A helical surface that mixes exposed hydrocarbon with charges and amides poses a double problem: a binder must cover the greasy patches while giving the polar groups between them something in exchange for their water. The site here lay on a Coat F domain protein from Lactobacillaceae, and the binder was a nanobody. Every structure and outcome below was predicted by computation, and binding was never measured.

Target sequence: MQNKELNKFNKMIGDKAIIIGNLSDQYSKASTPEELMWCAIQMQNHANALRVITERLGTDTKEVYGG

Starting nanobody: EVQLVESGGGVVQPGRSLRLSCAASGFTLSDYEMHWVRQAPGKGLEWIGNIDEFGFIFYNPSLKSLVTISRDDSTNTLYLQMNSLRAEDTAIYYCARLSLGERGAGLRLEIEISWGKGTLVTVSS

Co-folded model of the target and the binder:
């Protein structure tokens, strides 16, 4: 994996982490069942996206560095 | 300037299919998380699903078998395909862009949502 691609993945990981943090704050302040459900679903979805991104990054890094 | 314009709504018979479009301007659609949300009369907002900048697609589990989200990068347009429409699918349908905006009071970047104008879908016999 080239340095540009690694930087792109790192930015995406960072952005999703910031979004999850925002959703956690919104969840703690939520006043309706709909708002609670939105926050929970979105946190789960962003965590799933992170899992897939980091899994692919781990595989690509192993191929580049012989790991 | 960010603009989102939904279209394709109207009156449709139960059991039919309908495809909604969301034309985006002022930004490249594939660089952002894009969402479909609906609001039935007298009800709150219901999230339908999203496609993110990596191409990952997630759906509301309650709607997963009935909807498909897609994106055409050449026309900068987001789509929502809805199948087997029911009276309870009557709603205003919105597309929305989720991004990270300016720092809040705690200096952390905060979620910013840009909404389209909406398109009305009425499922009626």
């Amino acid at each position: 994996m080239q340095n540009k691609e690694l930087n792109k993945f790192n930015k995406m990981i960072g952005d999703k982490a910031i979004i999850i943090g925002n959703l956690s704050d919104q969840y703690s302040k939520a006043s309706t069942p709909e708002e609670l459900m939105w926050c929970a679903i979105q946190m789960q979805n962003h965590a799933n996206a992170l899992r897939v991104i980091t899994e692919r990054l781990g595989t690509d890094t192993k191929e580049v560095y012989g790991g | 300037e960010v603009q989102l314009v939904e279209s394709g709504g109207g009156v449709v018979q139960p059991g039919r299919s309908l495809r909604l479009s969301c034309a985006a301007s002022g930004f490249t659609l594939s660089d952002y998380e894009m969402h479909w949300v609906r609001q039935a009369p007298g009800k709150g907002l219901e999230w339908i699903g999203n496609i993110d900048e990596f191409g990952f697609i997630f759906y509301n589990p309650s709607l997963k078998s009935l909807v498909t989200i897609s994106r055409d990068d050449s026309t900068n347009t987001l789509y929502l395909q809805m199948n087997s429409l029911r009276a309870e699918d009557t709603a205003i349908y919105y597309c929305a862009r989720l991004s990270l905006g300016e720092r809040g009071a705690g200096l952390r970047l905060e979620i910013e949502i840009s909404w389209g104008k909406g398109t009305l879908v009425t499922v009626s016999s």

Numbering ran sequentially along each chain, not by an antibody scheme. At the start, the nanobody's E33, D52 and E53 surrounded target K16. Its CDR2 phenylalanines and framework W47 covered neighbouring helical surface, while CDR3 lay along target residues D15 to D25. Each variant was built on the best design so far, the baseline, and compared with it.

The first variant was D52→E/F58→L/I111→M. Binder D52 had paired with target K16, F58 had covered N45, N48 and A49, and I111 had rested against I19, N22 and L23. The modelled interaction got weaker, and the nanobody could not be placed reliably. No single replacement could be blamed, and the starting design remained the baseline.

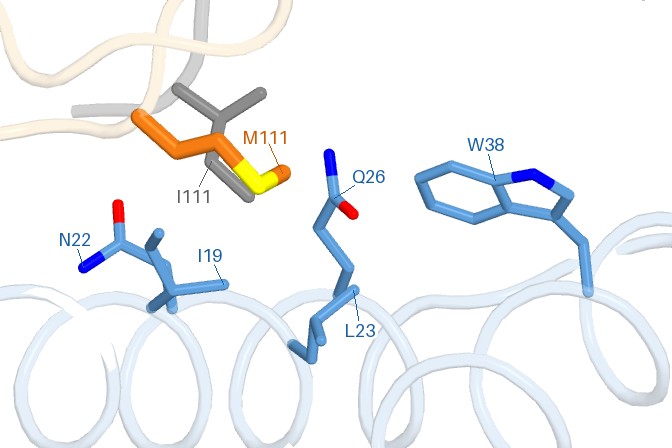
I111→M near target I19, N22 and L23, with the old side chain gray, the new one orange and target residues blue. Throughout, dashed lines are the polar contacts of just the one model drawn; the description keeps to bonds found in a majority of the models.

S30→D altered a CDR1 serine that had no consistent contact with the target. The prediction was essentially unchanged. The aspartate only grazed target K8, apparently too little to matter, and was not kept.

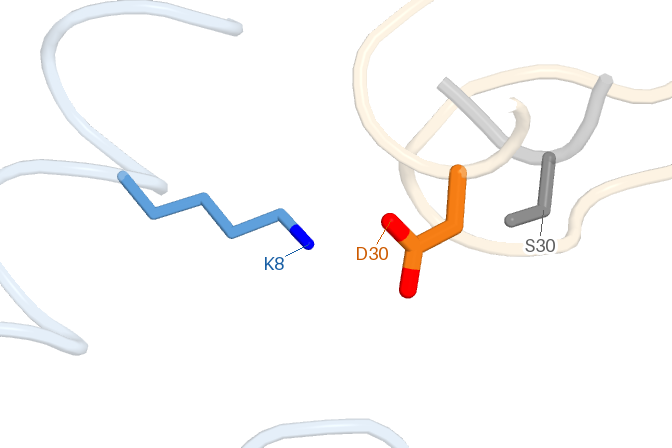
S30→D beside target K8.

In CDR2, F56→L removed a ring that had spanned target A49, V52, I53 and R56. The modelled interaction got stronger, making this the baseline. Leucine still covered A49 and V52, and binder F54 now reached target R56. The smaller side chain may have given the neighbouring ring room to settle.

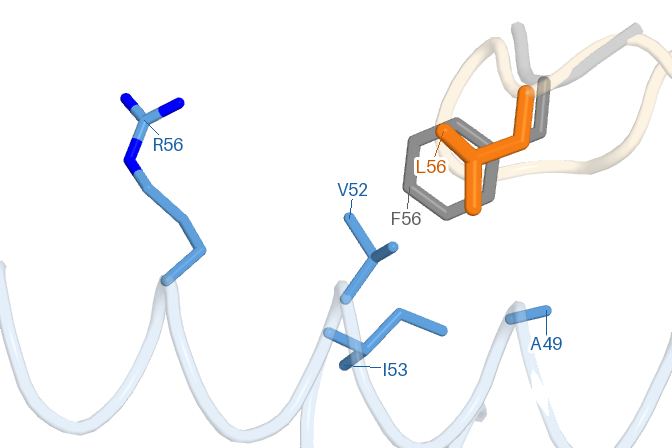
F56→L against target A49, V52, I53 and R56.

E53→D/F58→L made two CDR2 side chains smaller. E53 had touched target M12 and paired with K16, close to the like charge of D15, while F58 had covered N45, N48 and A49. Together they were expected to hurt. D53 kept the salt bridge but left M12, and L58 reached only N45, so lost surface coverage was a plausible cause.

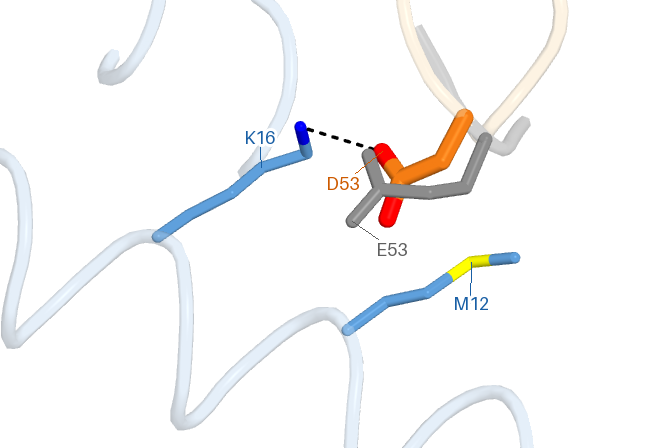
E53→D with target M12 and K16.

L100→W enlarged a CDR3 residue that had nestled among target D15, I18 and I19. The modelled interaction became far weaker, with no dependable binding arrangement. The rigid indole was probably too bulky for a spot that accommodated leucine.

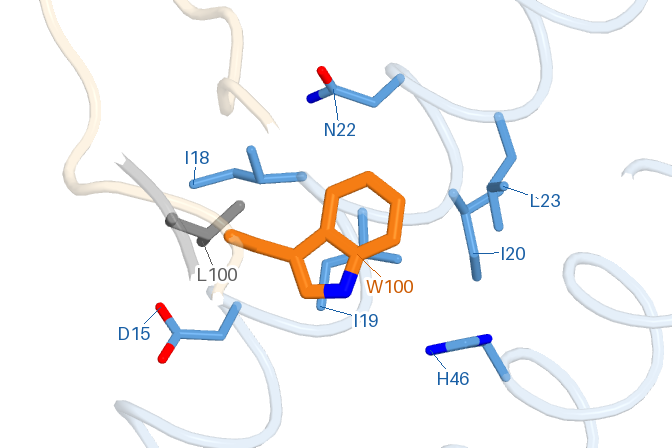
L100→W laid onto the earlier design's pose, near target D15, I18 and I19.

Next came E33→D/F58→Y. In CDR1, E33 had formed a salt bridge with target K16 and a hydrogen bond with H46, while F58 had lain over N45, N48 and A49. This pair was expected to hurt badly. Y58 touched N45 and hydrogen-bonded to N48, and D33 kept the bond to H46, but both D33 and binder D52 lost their pairing with K16. Binder F54 also left target F9. Shortening the acid may have disrupted the charge cluster, although the replacements were not separated here.

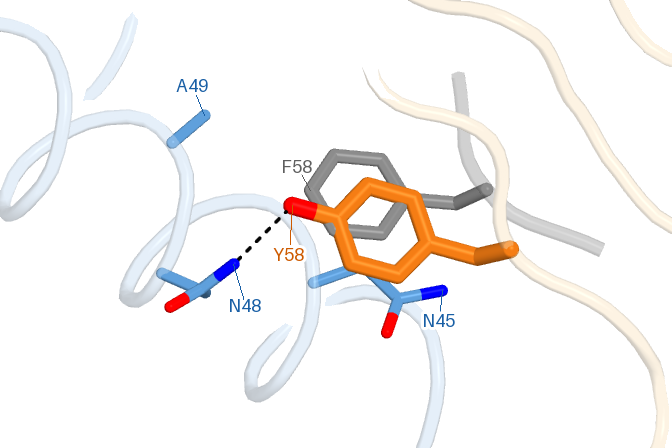
F58→Y over target N45, N48 and A49.

L100→V shortened the leucine lying against target D15, I18 and I19. The modelled interaction weakened. Valine touched the same residues, yet binder R108 lost its salt bridge to target D25, and L109 and I111 lost their backbone hydrogen bonds to target N22. The short, branched side chain probably shifted the rest of the loop.

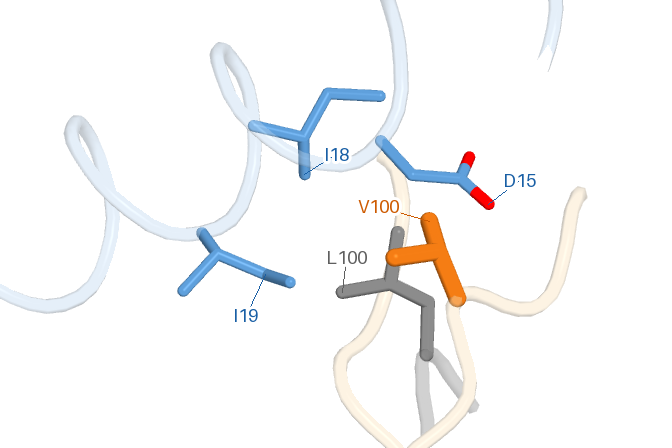
L100→V among target D15, I18 and I19.

S30→D/F54→I combined a replacement at the unengaged serine with one at a CDR2 ring that had contacted target F9, M12, V52, I53 and R56. The pair was expected to help and became the baseline. I54 touched only F9 and M12, while D30 formed a salt bridge with target K8, and both D30 and E53 made backbone hydrogen bonds to it. Since D30 alone had changed little, the smaller residue at 54 may have let these loops approach K8.

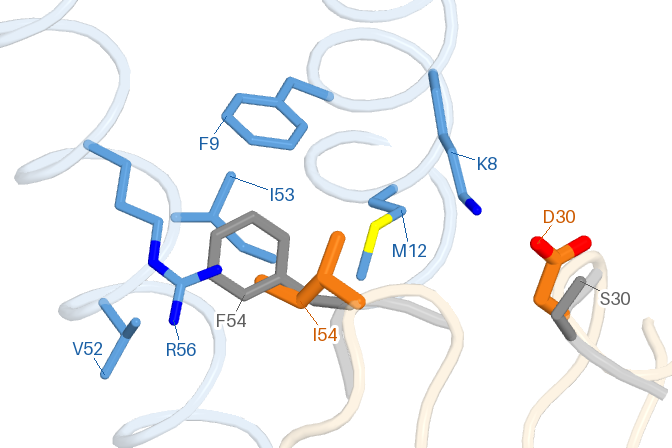
F54→I and S30→D with target K8, F9, M12, V52, I53 and R56.

D52→R/I54→G changed an aspartate at the edge of contact with target M12, K16 and A49, along with the isoleucine on F9 and M12. A far weaker modelled interaction resulted, and no trustworthy placement emerged. Positive charge near K16, lost hydrophobic contact or a more flexible loop could each have contributed.

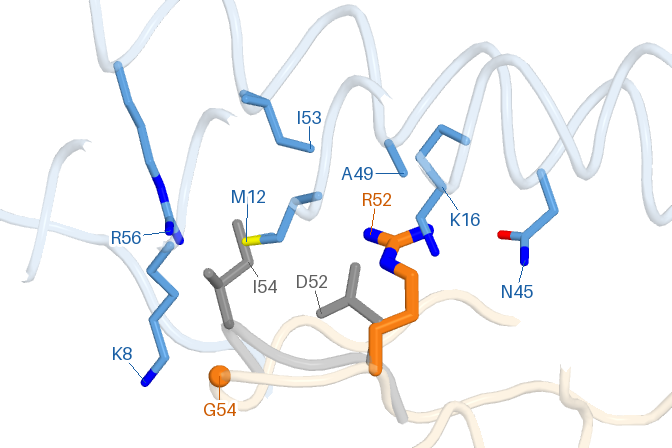
D52→R and I54→G near target M12, K16 and A49.

F58→Y was then tried alone, adding a hydroxyl to the ring that now rested on target N45 and N48. It made no appreciable difference to the prediction and was not retained. Tyrosine hydrogen-bonded to N48 and the backbone of N45, perhaps only repaying the cost of displacing water. This pointed toward E33→D as the source of the earlier loss, though the baseline had since changed.

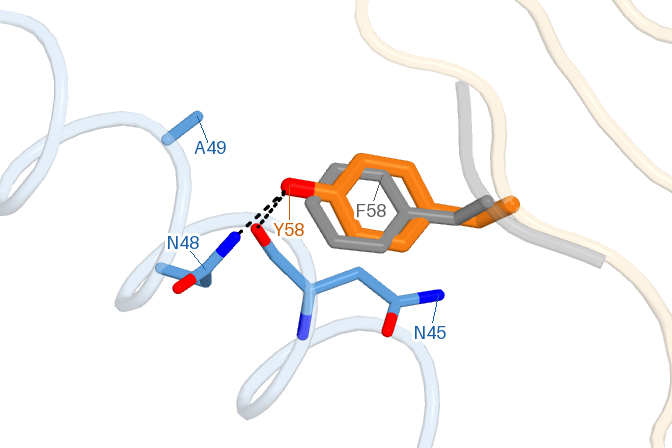
F58→Y beside target N45, N48 and A49.

E53→W/R108→Q replaced two charged residues: E53, which had engaged target K8, M12 and K16, and R108 in CDR3, the partner of target D25. The modelled interaction got much weaker. Tryptophan lay against K8 and M12, glutamine merely brushed target N22, and both salt bridges were gone. Added nonpolar surface seemed a poor substitute for paired charges.

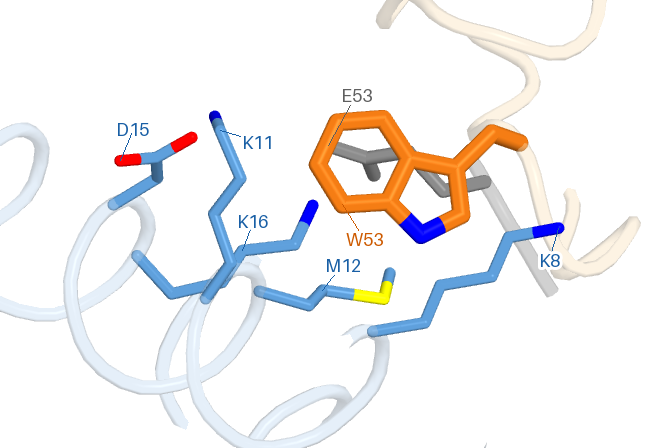
E53→W near target K8, M12, D15 and K16.

F58→Y/E102→L/I113→F revisited the ring on target N45 and N48, together with two CDR3 residues that had no lasting target contact. The modelled interaction strengthened, and all three entered the baseline. Y58 made the same hydrogen bonds as when tried alone, and framework W47 and P61 gained contact with target I41. L102 and F113 remained off the interface, so the contacts did not fully explain the gain; an effect on loop shape was possible.

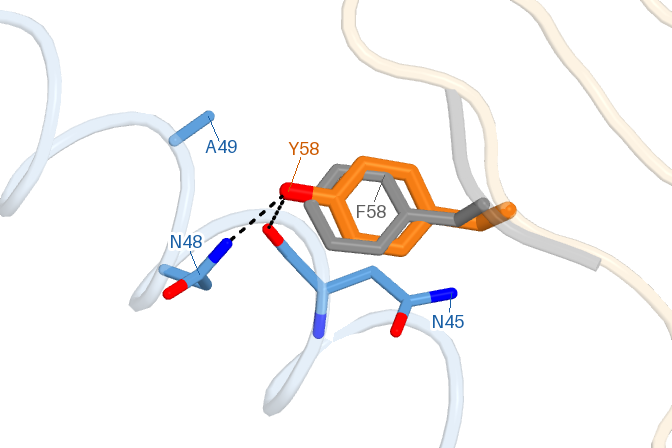
F58→Y with target N45, N48 and A49.

In I54→V/I111→E, the first isoleucine had covered target F9 and M12, and the second I19, N22 and L23. The variant was expected to hurt. V54 no longer reached F9, and E111 hydrogen-bonded to N22 but gave up L23. Binder D30 also lost its salt bridge, while L56 and L98 slipped off target A49 and I19 respectively. Thinner hydrophobic coverage probably loosened the fit.

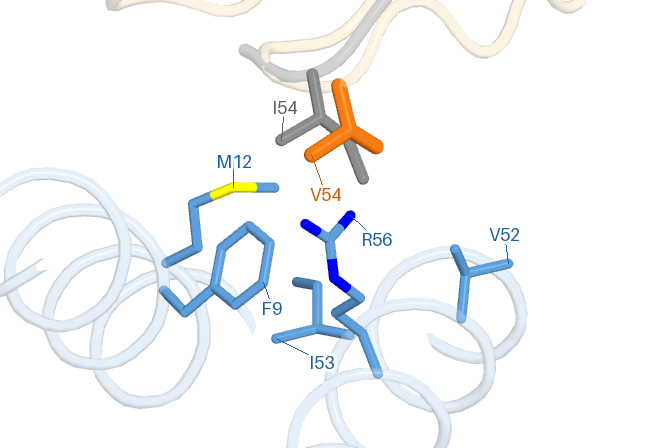
I54→V near target F9 and M12.

G106→T added a side chain at a CDR3 position with no regular target partner. The modelled interaction stayed about level. Threonine found no partner either, and glycine was retained.

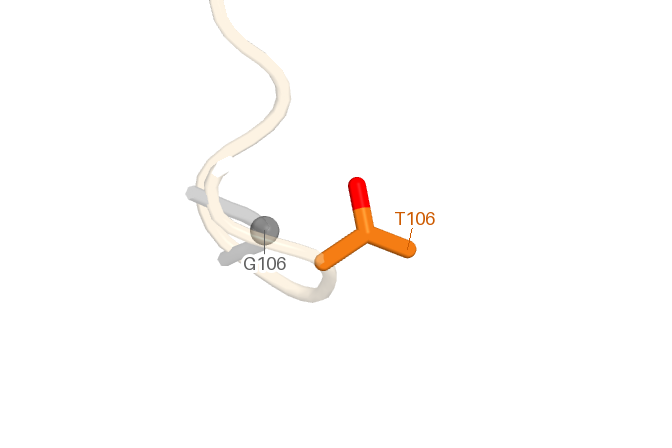
G106→T, with no target residue close enough to be drawn.

I57→T made a CDR2 residue more polar; the isoleucine had not consistently touched the target. The replacement was expected neither to help nor to hurt, and the baseline stood. Threonine also stayed out of contact, although neighbouring Y58 settled against target N48.

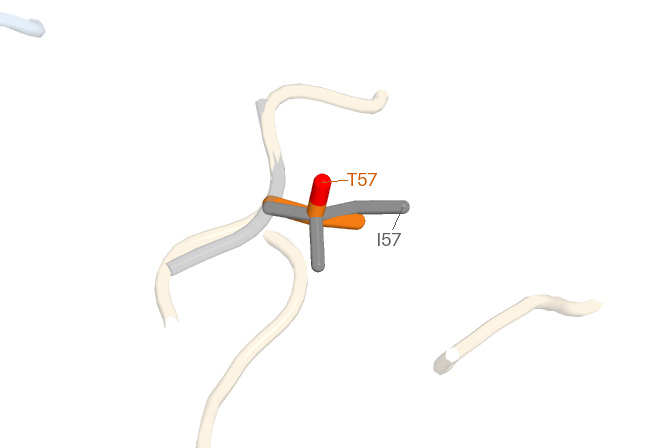
I57→T, with no target residue near enough to show.

H35→Y/E53→Y/E110→L involved all three loops. H35 and E110 had only skimmed target Q42 and N22 respectively, whereas E53 had engaged K8, M12 and K16. The modelled interaction was far weaker. Y35 hydrogen-bonded to target H46 and Y53 to the backbone of M12, but the salt bridge from position 53 vanished, and binder P61 and L100 lost contact with target I41 and I19 respectively. As with tryptophan at 53, the missing acid was a suspect that was never isolated.

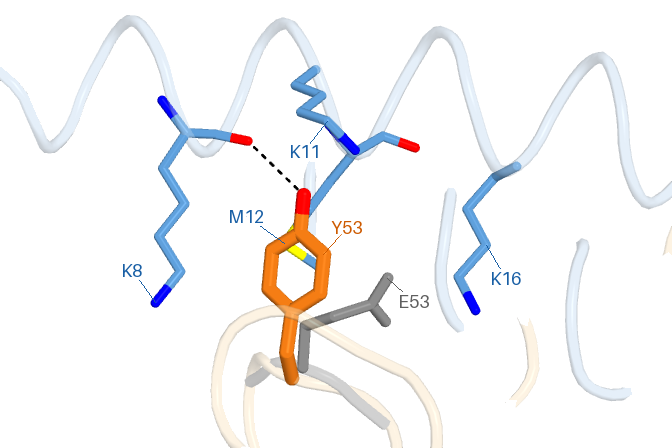
E53→Y among target K8, K11, M12 and K16.

D52→R by itself reversed the charge of a residue only lightly touching target K16 and A49. It was expected to hurt severely, and the complex had no reliable geometry. A long cation beside K16 probably brought both repulsion and crowding. This replacement could therefore have accounted for the earlier D52→R/I54→G result, leaving the glycine's effect unknown.

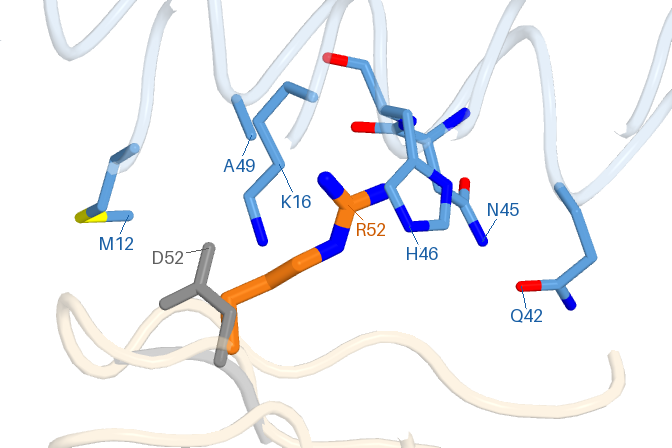
D52→R laid onto the earlier design's pose, near target M12, K16, H46 and A49.

E33→I/L56→Y/Y58→S changed the acid that had engaged target K16 and H46, the leucine on A49 and V52, and the tyrosine bonded to N45 and N48. The modelled interaction weakened sharply, and the nanobody's position became uncertain. A lost charge, renewed bulk at 56 and a missing ring at 58 were all plausible causes.

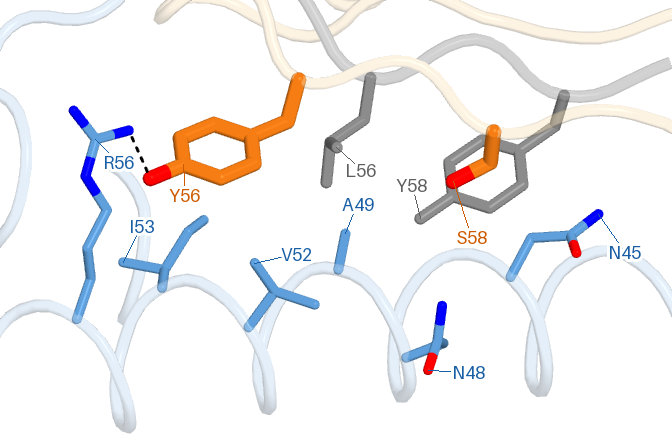
L56→Y and Y58→S with target N45, N48, A49 and V52.

L98→I moved the branch point of a CDR3 side chain resting on target I19. The change was expected to hurt. Isoleucine scarcely reached I19, binder L100 lost that contact too, and D30 lost its salt bridge to target K8. Shape apparently mattered even at equal size.

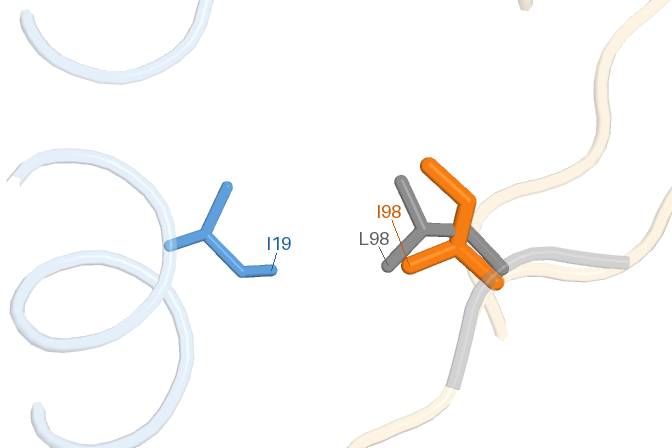
L98→I beside target I19.

The best design overall carried S30→D/F54→I/F56→L/F58→Y/E102→L/I113→F. Its modelled interaction was far stronger than that of the starting nanobody, and its interface was predicted with confidence.

Final nanobody: EVQLVESGGGVVQPGRSLRLSCAASGFTLDDYEMHWVRQAPGKGLEWIGNIDEIGLIYYNPSLKSLVTISRDDSTNTLYLQMNSLRAEDTAIYYCARLSLGLRGAGLRLEIEFSWGKGTLVTVSS

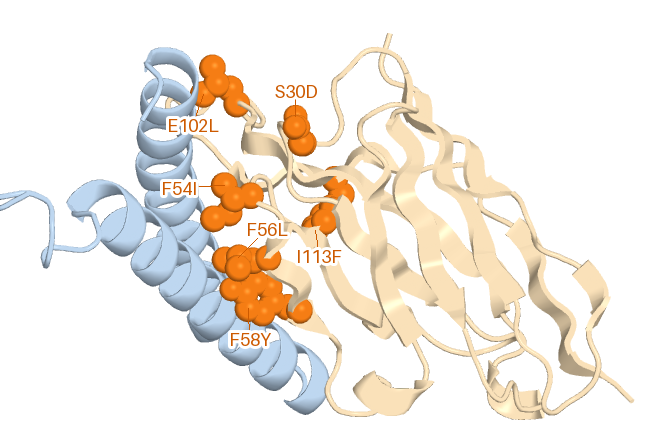
The whole final complex, with the target pale blue, the binder pale orange and side chains that differ from the start as orange spheres.

The predictions favored a binder that met the target's lysines with acids: D30 for target K8, and the long glutamates E33 and E53 for target K16, with D52 nearby. They favored medium aliphatic side chains in CDR2, with I54 on target F9 and M12 and L56 on target A49 and V52. An aromatic ring at binder position 58 suited target N45 and N48, while framework W47 and P61 covered the area around target I41. In CDR3, the preferred arrangement had L98, L100 and I111 around target I19, backbone hydrogen bonds to target N22, and R108 paired with target D25.

The clearest things to avoid, each predicted to hurt on its own, were arginine at binder position 52, isoleucine at 98, and tryptophan or valine at 100. With less certainty, because the replacements came in groups, the predictions also disfavored shortening or removing the acids at 33 and 53, going smaller than isoleucine at 54, losing the ring at 58, and replacing R108 or I111.